Interviewer: What is the target, and where is the site?

Designer: It is a truncated long-chain-fatty-acid--CoA ligase from Carboxydothermus, possibly a single domain. The site spans a helix, a strand and nearby loops.

Interviewer: The target sequence is MTPREIEDVFYEYAEVLDVAVVGINEPLATENAVAFVVLKDKAYVEKLLEFCRTKLPPRYIPKKIIPVDFIPKTKTGKVLFGELKEKAI

The starting nanobody, numbered sequentially like the target, is QVQLQESGGGLVQPGGSLRLSCAASGSSGTFLMSGWYRQTPGNQRELVATIKANGTIVYADSLKGRFTISRENAENTVYLQMNSLKPEDTAIYYCKYLLRDPDGEYNHYWGQGTQVTVSS

Modelled complex:
């Protein structure tokens, strides 16, 4: 399961407005994945985690779900994964 | 490639109504989510409403019951019906589309914004 496929599951949760999933050591190291999420309300983080437990195999559930105000992007709207990987450490 | 056409903004008296529309054209991607955000000078864009491909709708709590988002799939157009408008609703309203291209990449598109002014 790829980070993009994990993001698809996050988007199924109503309160998710934006998401980016990064692997800390490599794109294939999903057991170390960190999810950055923009939520309607940051109080939904625990409910989002419960939702993930119902939708993802345990090894693909991100180790951290980090609520943020925005996900940094280029001028063309592409996620700046390098910046996110630094914050995930 | 994707072009967003926003319309429906303008000047209206308190208690009035406006209907915003945002039509997307030139898309080769799969629709995932669309919505409306608004911004006043000196502030961050704030959520108004979203609608997802699975039909899930979310509203900002402060706007509940006054605004209604809907989507016309055949026209790839999202609407925001704004009723009982108040001066504090004065802002630039931006539509946003989230599409997934055939390569699986998420593409985030913003409209140019349409001014809504509520003043007597």
């Amino acid at each position: 399961m790829t980070p993009r496929e994990i993001e698809d599951v996050f988007y199924e949760y109503a309160e998710v407005l934006d998401v980016a999933v990064v692997g800390i050591n490599e794109p294939l190291a999903t057991e170390n994945a960190v999810a950055f999420v923009v939520l309607k309300d940051k109080a939904y983080v625990e409910k989002l985690l419960e939702f993930c437990r119902t939708k993802l195999p345990p090894r693909y559930i991100p180790k951290k779900i980090i609520p943020v105000d925005f996900i940094p992007k280029t001028k063309t709207g592409k996620v700046l994964f390098g910046e996110l990987k630094e914050k995930a450490i | 490639q994707v072009q967003l056409q926003e319309s429906g903004g303008g000047l209206v008296q308190p208690g009035g109504s406006l209907r915003l529309s945002c039509a997307a054209s030139g898309s080769s991607g799969t629709f995932l989510m669309s919505g409306w955000y608004r911004q006043t000078p000196g502030n961050q864009r704030e959520l108004v409403a979203t609608i997802k491909a699975n039909g899930t709708i979310v509203y900002a709590d402060s706007l509940k019951g006054r605004f209604t988002i809907s989507r016309e799939n055949a026209e790839n157009t999202v609407y925001l019906q704004m009723n009982s408008l108040k001066p504090e609703d004065t802002a630039i309203y931006y539509c946003k589309y989230l599409l997934r291209d055939p390569d699986g990449e998420y593409n985030h598109y913003w409209g140019q914004g349409t001014q809504v002014t509520v003043s007597s």

What is our evidence?

Designer: Every structure and outcome here is computed, not measured. Each round is compared with the incumbent, the best design so far.

Interviewer: We begin in the binder's CDR3, with Tyr106 to Ser.

Designer: It scores level with the incumbent, which stays. Tyrosine packs against target Glu7 and Tyr11 and hydrogen-bonds to Asp8, whereas serine only grazes Glu7. Those contacts seem dispensable.

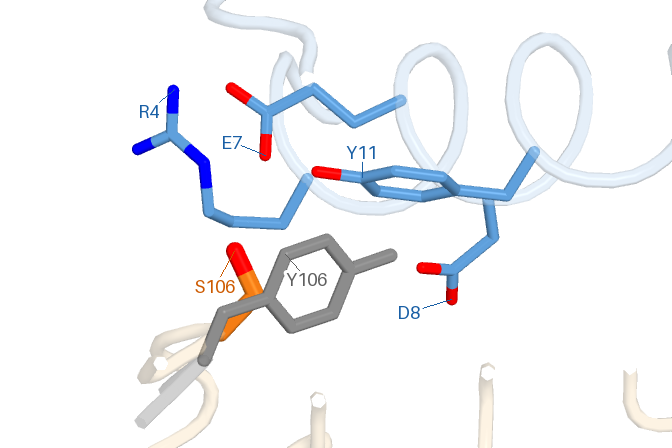
Tyr106 to Ser near target Glu7, Asp8 and Tyr11, with the old side chain gray, the new orange and target residues blue. Only one of the repeated predictions is pictured each time, with dashes for its possible hydrogen bonds; some don't hold up in repeat predictions, and the text doesn't count them.

Interviewer: What about Ser34 to Ala in CDR1, Thr56 to Ala in CDR2, and Glu105 to Asp and Asn107 to Leu in CDR3?

Designer: Together they are predicted to stabilize the complex, and become the incumbent. Position 34 makes no lasting contact either way, 56 still rests on target Ala14, and 105 keeps its salt bridge to Lys78, while 107 loses its hydrogen bond to that lysine. No single mutation can take the credit.

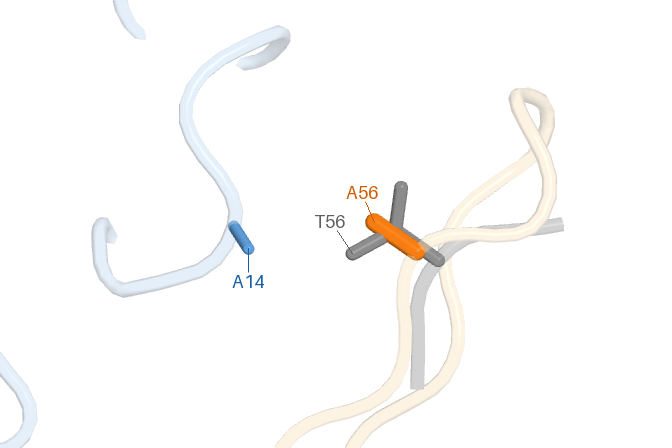
Thr56 to Ala beside target Ala14.

Interviewer: And Lys52 to Val, in CDR2?

Designer: That scores far below the incumbent. Lysine hydrogen-bonds to the backbone of target Tyr11, Tyr13 and Val16, its ammonium group suiting carbonyl oxygens. Valine's branched, nonpolar side chain cannot do this, and no reliable binding arrangement emerges.

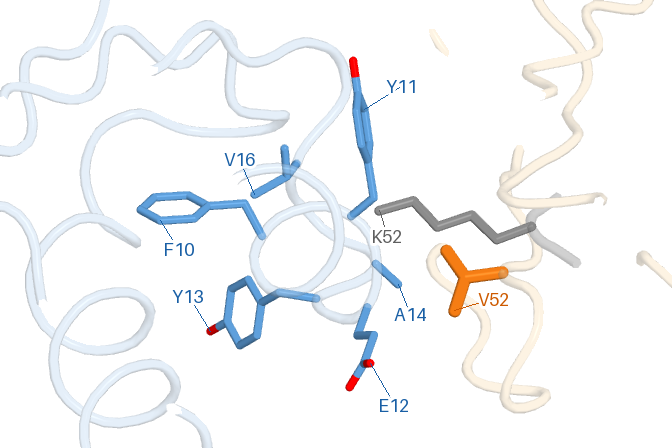
Lys52 to Val, with target Tyr11, Tyr13, Ala14 and Val16.

Interviewer: How does Arg100 to Tyr fare in CDR3?

Designer: It scores about even, so arginine stays. A salt bridge to target Asp8 gives way to packing and a hydrogen bond with Arg4, apparently a fair exchange in this design.

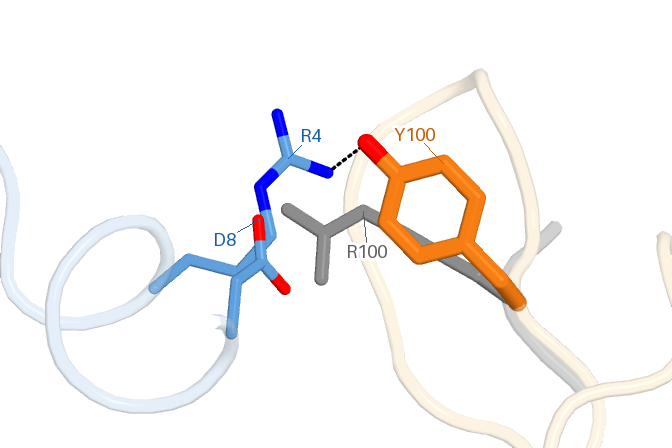
Arg100 to Tyr beside target Arg4 and Asp8.

Interviewer: Next come Lys52 to Tyr, Tyr59 to Ser, Gly104 to Asp and Asp105 to Gln, across CDR2 and CDR3.

Designer: The set is predicted to destabilize the complex severely. It removes the lysine's backbone bonds and the charge paired with target Lys78. With no trustworthy placement of the binder, the causes cannot be separated.

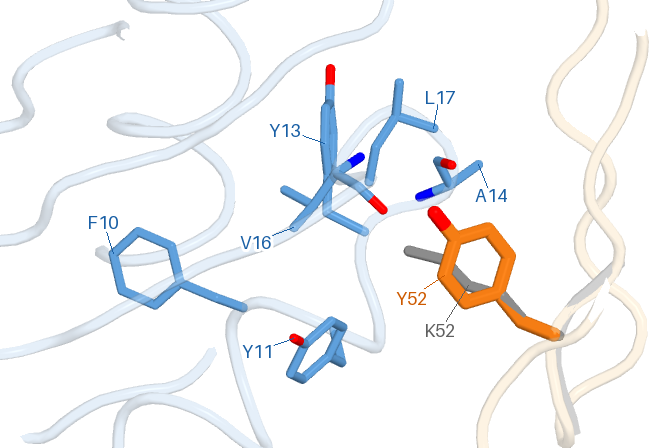
Lys52 to Tyr, overlaid on the earlier pose, near target Tyr11, Tyr13 and Val16.

Interviewer: In the same loops, what of Asn54 to Phe, Tyr59 to Glu, Leu98 to Ile and Asp105 to Ser?

Designer: They score below the incumbent. Phenylalanine loses asparagine's hydrogen bond to the target's Glu12 backbone, and serine reduces the Lys78 salt bridge to a hydrogen bond. Position 59 still bonds to target Lys40 through its backbone, and 98 still meets Tyr11. The polar losses may matter, but neither is isolated here.

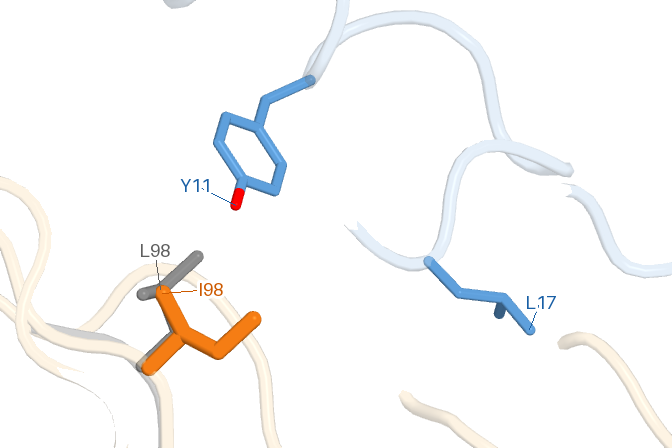
Leu98 to Ile near target Tyr11 and Leu17.

Interviewer: What does Ile57 to Thr do in CDR2?

Designer: It is predicted to destabilize the complex. Isoleucine has no persistent target contact and threonine only brushes Ala14, so the contacts don't explain the loss.

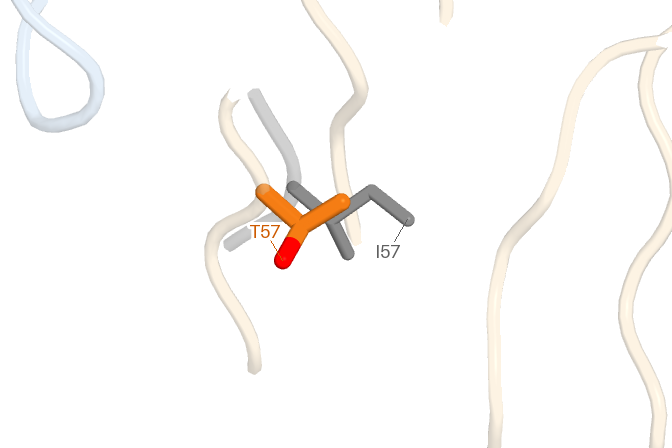
Ile57 to Thr, with no target residue close enough to draw.

Interviewer: Back in CDR3, Tyr106 to Ala?

Designer: This scores far above the incumbent and replaces it. Alanine gives up the ring's contacts, only skimming target Tyr11 and Gly77. Meanwhile binder Leu32 settles against Tyr11, and Arg100 against target Arg4. Removing bulk may let these neighbors fit better, but serine brought no gain in the starting design, so size cannot be the whole explanation.

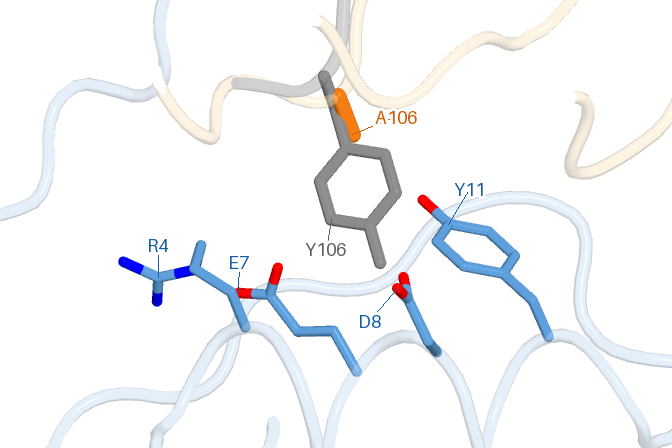
Tyr106 to Ala near target Arg4, Glu7, Asp8 and Tyr11.

Interviewer: Within CDR2, take Lys52 to Phe, Asn54 to Arg, Ala56 to Ile and Ile57 to Val.

Designer: That combination falls far below the incumbent's score, with no dependable docking. The side chains that bond to the target backbone from Tyr11 to Val16 are replaced, and bulk is added beside Ala14. Either could contribute.

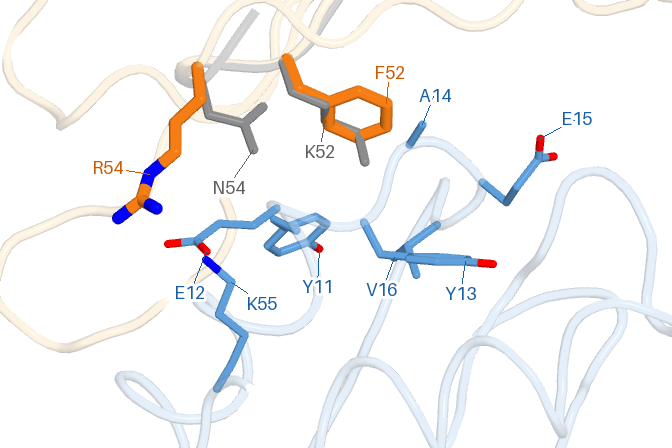
Lys52 to Phe and Asn54 to Arg, overlaid on the earlier pose, near target Tyr11 through Val16.

Interviewer: Does Arg100 to Lys make a difference?

Designer: It is predicted to destabilize the complex. In this incumbent, arginine forms salt bridges with target Glu7 and Asp8, and lies against Arg4 and bonds to its backbone despite their like charges. Of those partners, lysine keeps only Asp8. Arginine's broad guanidinium group probably reaches more of the helix.

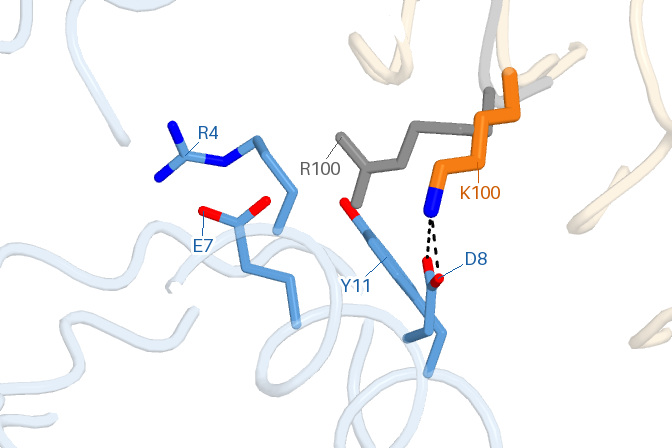
Arg100 to Lys, with target Arg4, Glu7 and Asp8.

Interviewer: Now Leu32 to Arg in CDR1, with Ile57 to Thr, Asp105 to Ser and Ala106 to Arg.

Designer: A large destabilization is predicted. Arg32 gains a salt bridge to target Asp8 but abandons leucine's packing on Tyr11. Ser105 lets go of target Lys78, Arg106 finds no steady partner, and Thr57 still just brushes Ala14. The new ion pair evidently doesn't offset the combined cost.

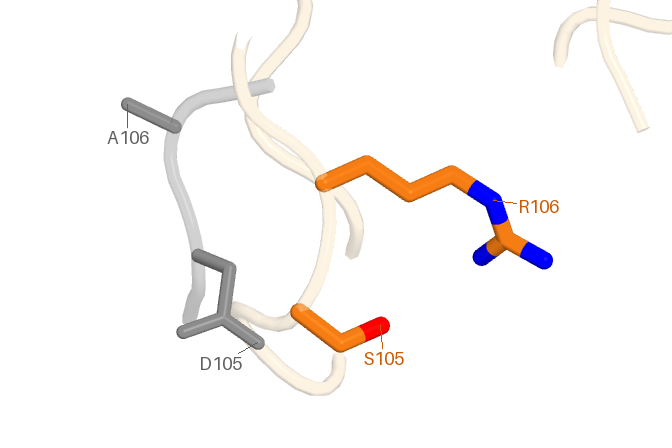
Ala106 to Arg and Asp105 to Ser, with the old binder overlaid on the new pose and no target residue close enough to draw.

Interviewer: And Ala56 to Ile on its own?

Designer: It scores far below the incumbent. Both residues sit against target Ala14, so no lost contact explains it. I infer that a bulky, branched side chain fits poorly so close to this target loop.

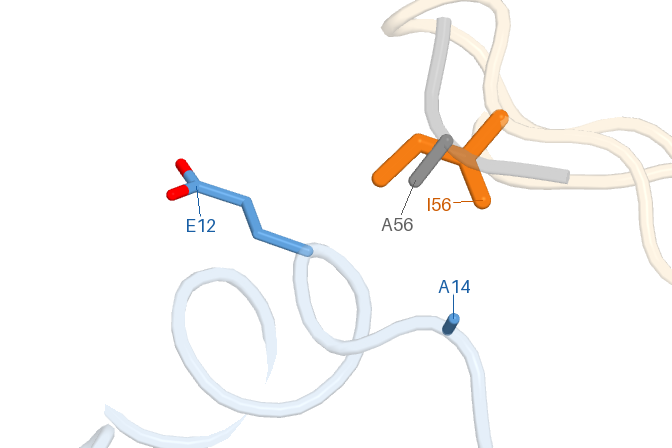
Ala56 to Ile beside target Glu12 and Ala14.

Interviewer: What happens with Arg100 to Gln?

Designer: The mutation is predicted to destabilize the complex greatly. Neutral glutamine keeps only a hydrogen bond to target Asp8, losing the salt bridges and the Arg4 contacts. Since lysine costs less, charge seems to matter here, although tyrosine was tolerated while the binder still had Tyr106.

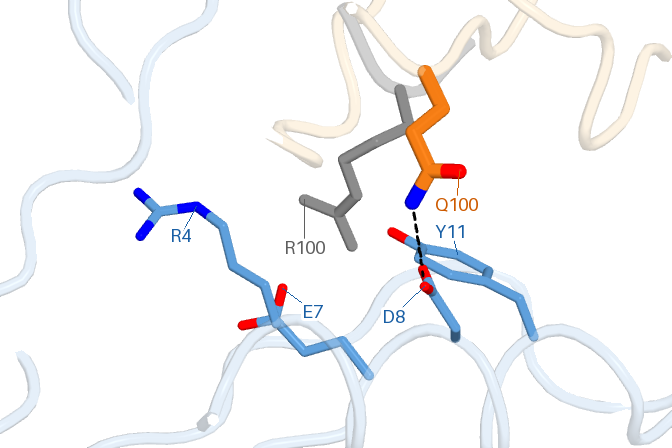
Arg100 to Gln near target Arg4, Glu7 and Asp8.

Interviewer: Consider Ala56 to Asn, Arg100 to Trp, Asp105 to Tyr and Leu107 to Trp.

Designer: Their score is far below the incumbent's, and the binder finds no convincing position. Large rings replace the charges facing target Glu7, Asp8 and Lys78, and the leucine now resting on Gly77. Crowding and lost ion pairs are both plausible causes.

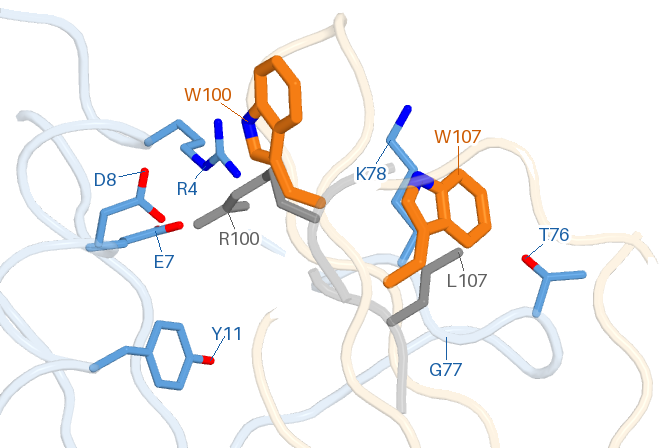
Arg100 to Trp and Leu107 to Trp, with target Glu7, Asp8, Gly77 and Lys78.

Interviewer: Returning to CDR2, Lys52 to Ala?

Designer: The predicted stability is essentially unchanged, and lysine stays. Its backbone bonds vanish, but alanine nestles against target Glu12, binder Thr50 bonds to the Ala14 backbone, and binder Met33 shifts from target Leu17 to Tyr11. Lysine is therefore replaceable. Perhaps alanine permits a compensating rearrangement that valine obstructs.

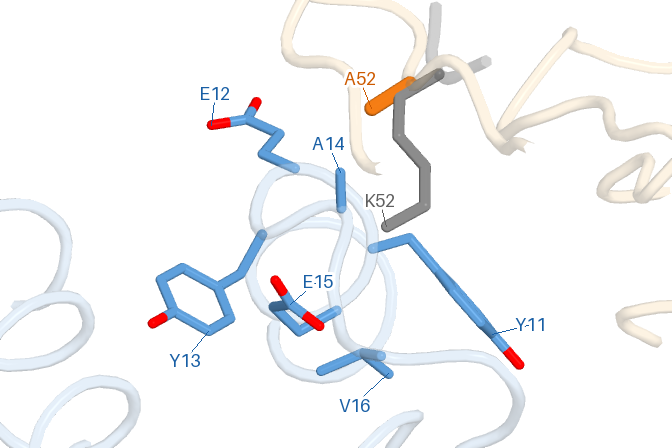
Lys52 to Ala beside target Tyr11, Glu12, Ala14 and Val16.

Interviewer: How about Tyr59 to Trp, Arg100 to Tyr, Gly104 to Tyr and Asp105 to Trp?

Designer: These are predicted to destabilize the complex heavily, leaving no credible binding geometry. CDR3 again trades charges for rings, and also loses a flexible glycine near target Arg4. The blame cannot be assigned to one mutation.

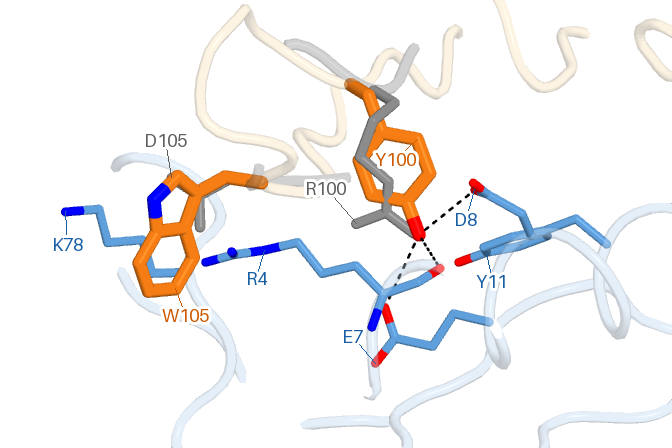
Arg100 to Tyr and Asp105 to Trp, with target Arg4, Glu7, Asp8 and Lys78.

Interviewer: What comes of Val58 to Ala in CDR2?

Designer: It scores above the incumbent and is carried forward. Valine leans on target Lys40, whereas alanine lies against Ala14, and binder Lys52 adds a hydrogen bond to the Ala14 backbone. The smaller side chain may let the loops sit closer.

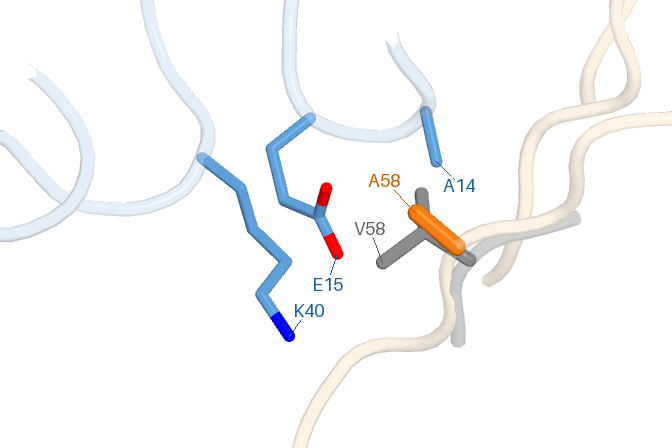
Val58 to Ala near target Ala14, Glu15 and Lys40.

Interviewer: And Leu32 to Glu, Leu98 to Tyr, Arg100 to Met and Ala106 to Gln?

Designer: The prediction is a much destabilized complex, with no reliable pose. Both leucines on target Tyr11 are replaced, and the positive charge facing Glu7 and Asp8 disappears. An acid near that acidic helix may also hurt, though these effects are entangled.

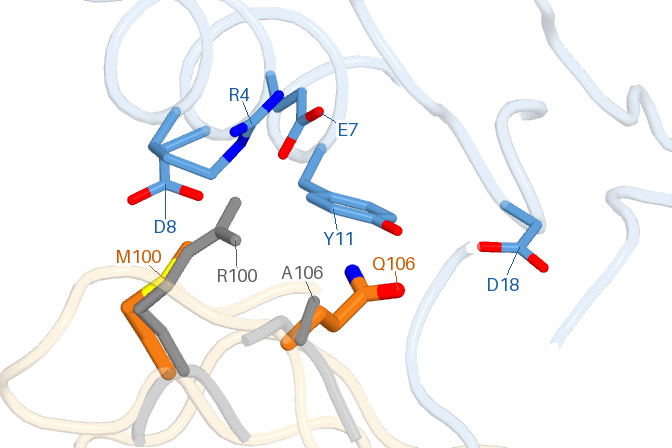
Arg100 to Met and Ala106 to Gln, overlaid on the earlier pose, near target Glu7, Asp8 and Tyr11.

Interviewer: What about Asp105 to Ser alone?

Designer: It scores on a par with the incumbent, so aspartate remains. Serine still touches target Lys78, and binder Asp103 takes over the salt bridge, which may explain the tolerance.

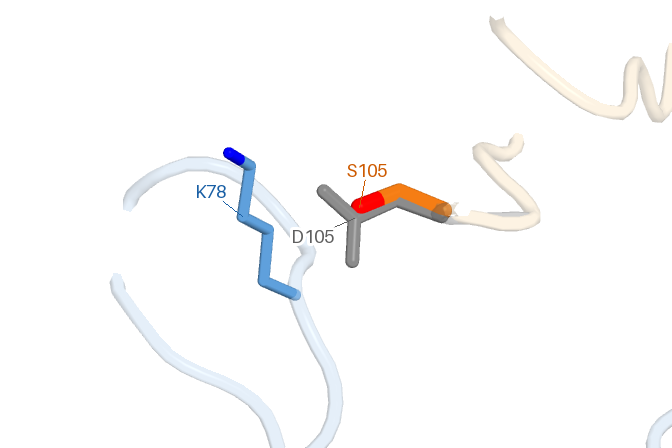
Asp105 to Ser beside target Lys78.

Interviewer: Which design is best overall?

Designer: The one from the Val58 to Ala round, which scores far above the start and has a confidently predicted interface. It carries alanine at 34, 56, 58 and 106, plus Asp105 and Leu107.

Its sequence is QVQLQESGGGLVQPGGSLRLSCAASGSSGTFLMAGWYRQTPGNQRELVATIKANGAIAYADSLKGRFTISRENAENTVYLQMNSLKPEDTAIYYCKYLLRDPDGDALHYWGQGTQVTVSS

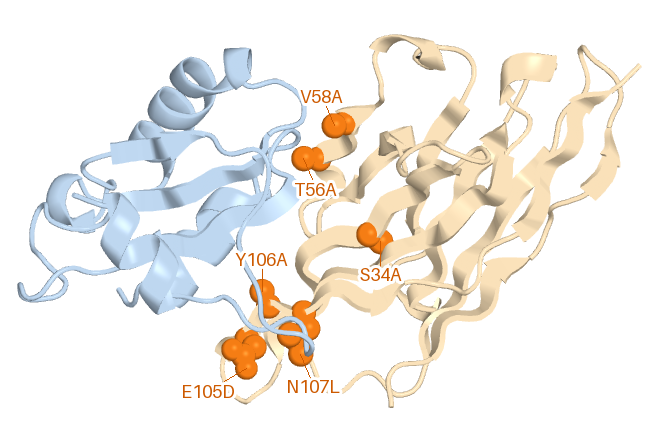
The final complex, with the target pale blue, the binder pale orange and side chains that differ from the start as orange spheres.

Interviewer: So what does this target want from a binder?

Designer: The predictions favor arginine at binder position 100, facing target Glu7 and Asp8, with alanine at 106. Binder Leu32 and Leu98 give target Tyr11 nonpolar partners, though neither is varied alone. Small side chains at 56 and 58 suit target Ala14. Binder Lys52 and Asn54 bond to the nearby target backbone, although alanine is tolerated at 52.

Target Lys78 pairs with a CDR3 acid, at 105 or 103. Binder Leu47, the Tyr59 backbone and Asp61 hold target Lys40 in the model, with their importance untested in isolation.

The predictions argue against valine at 52, isoleucine at 56, threonine at 57, lysine or glutamine at 100, and loading CDR3 with several large rings at once.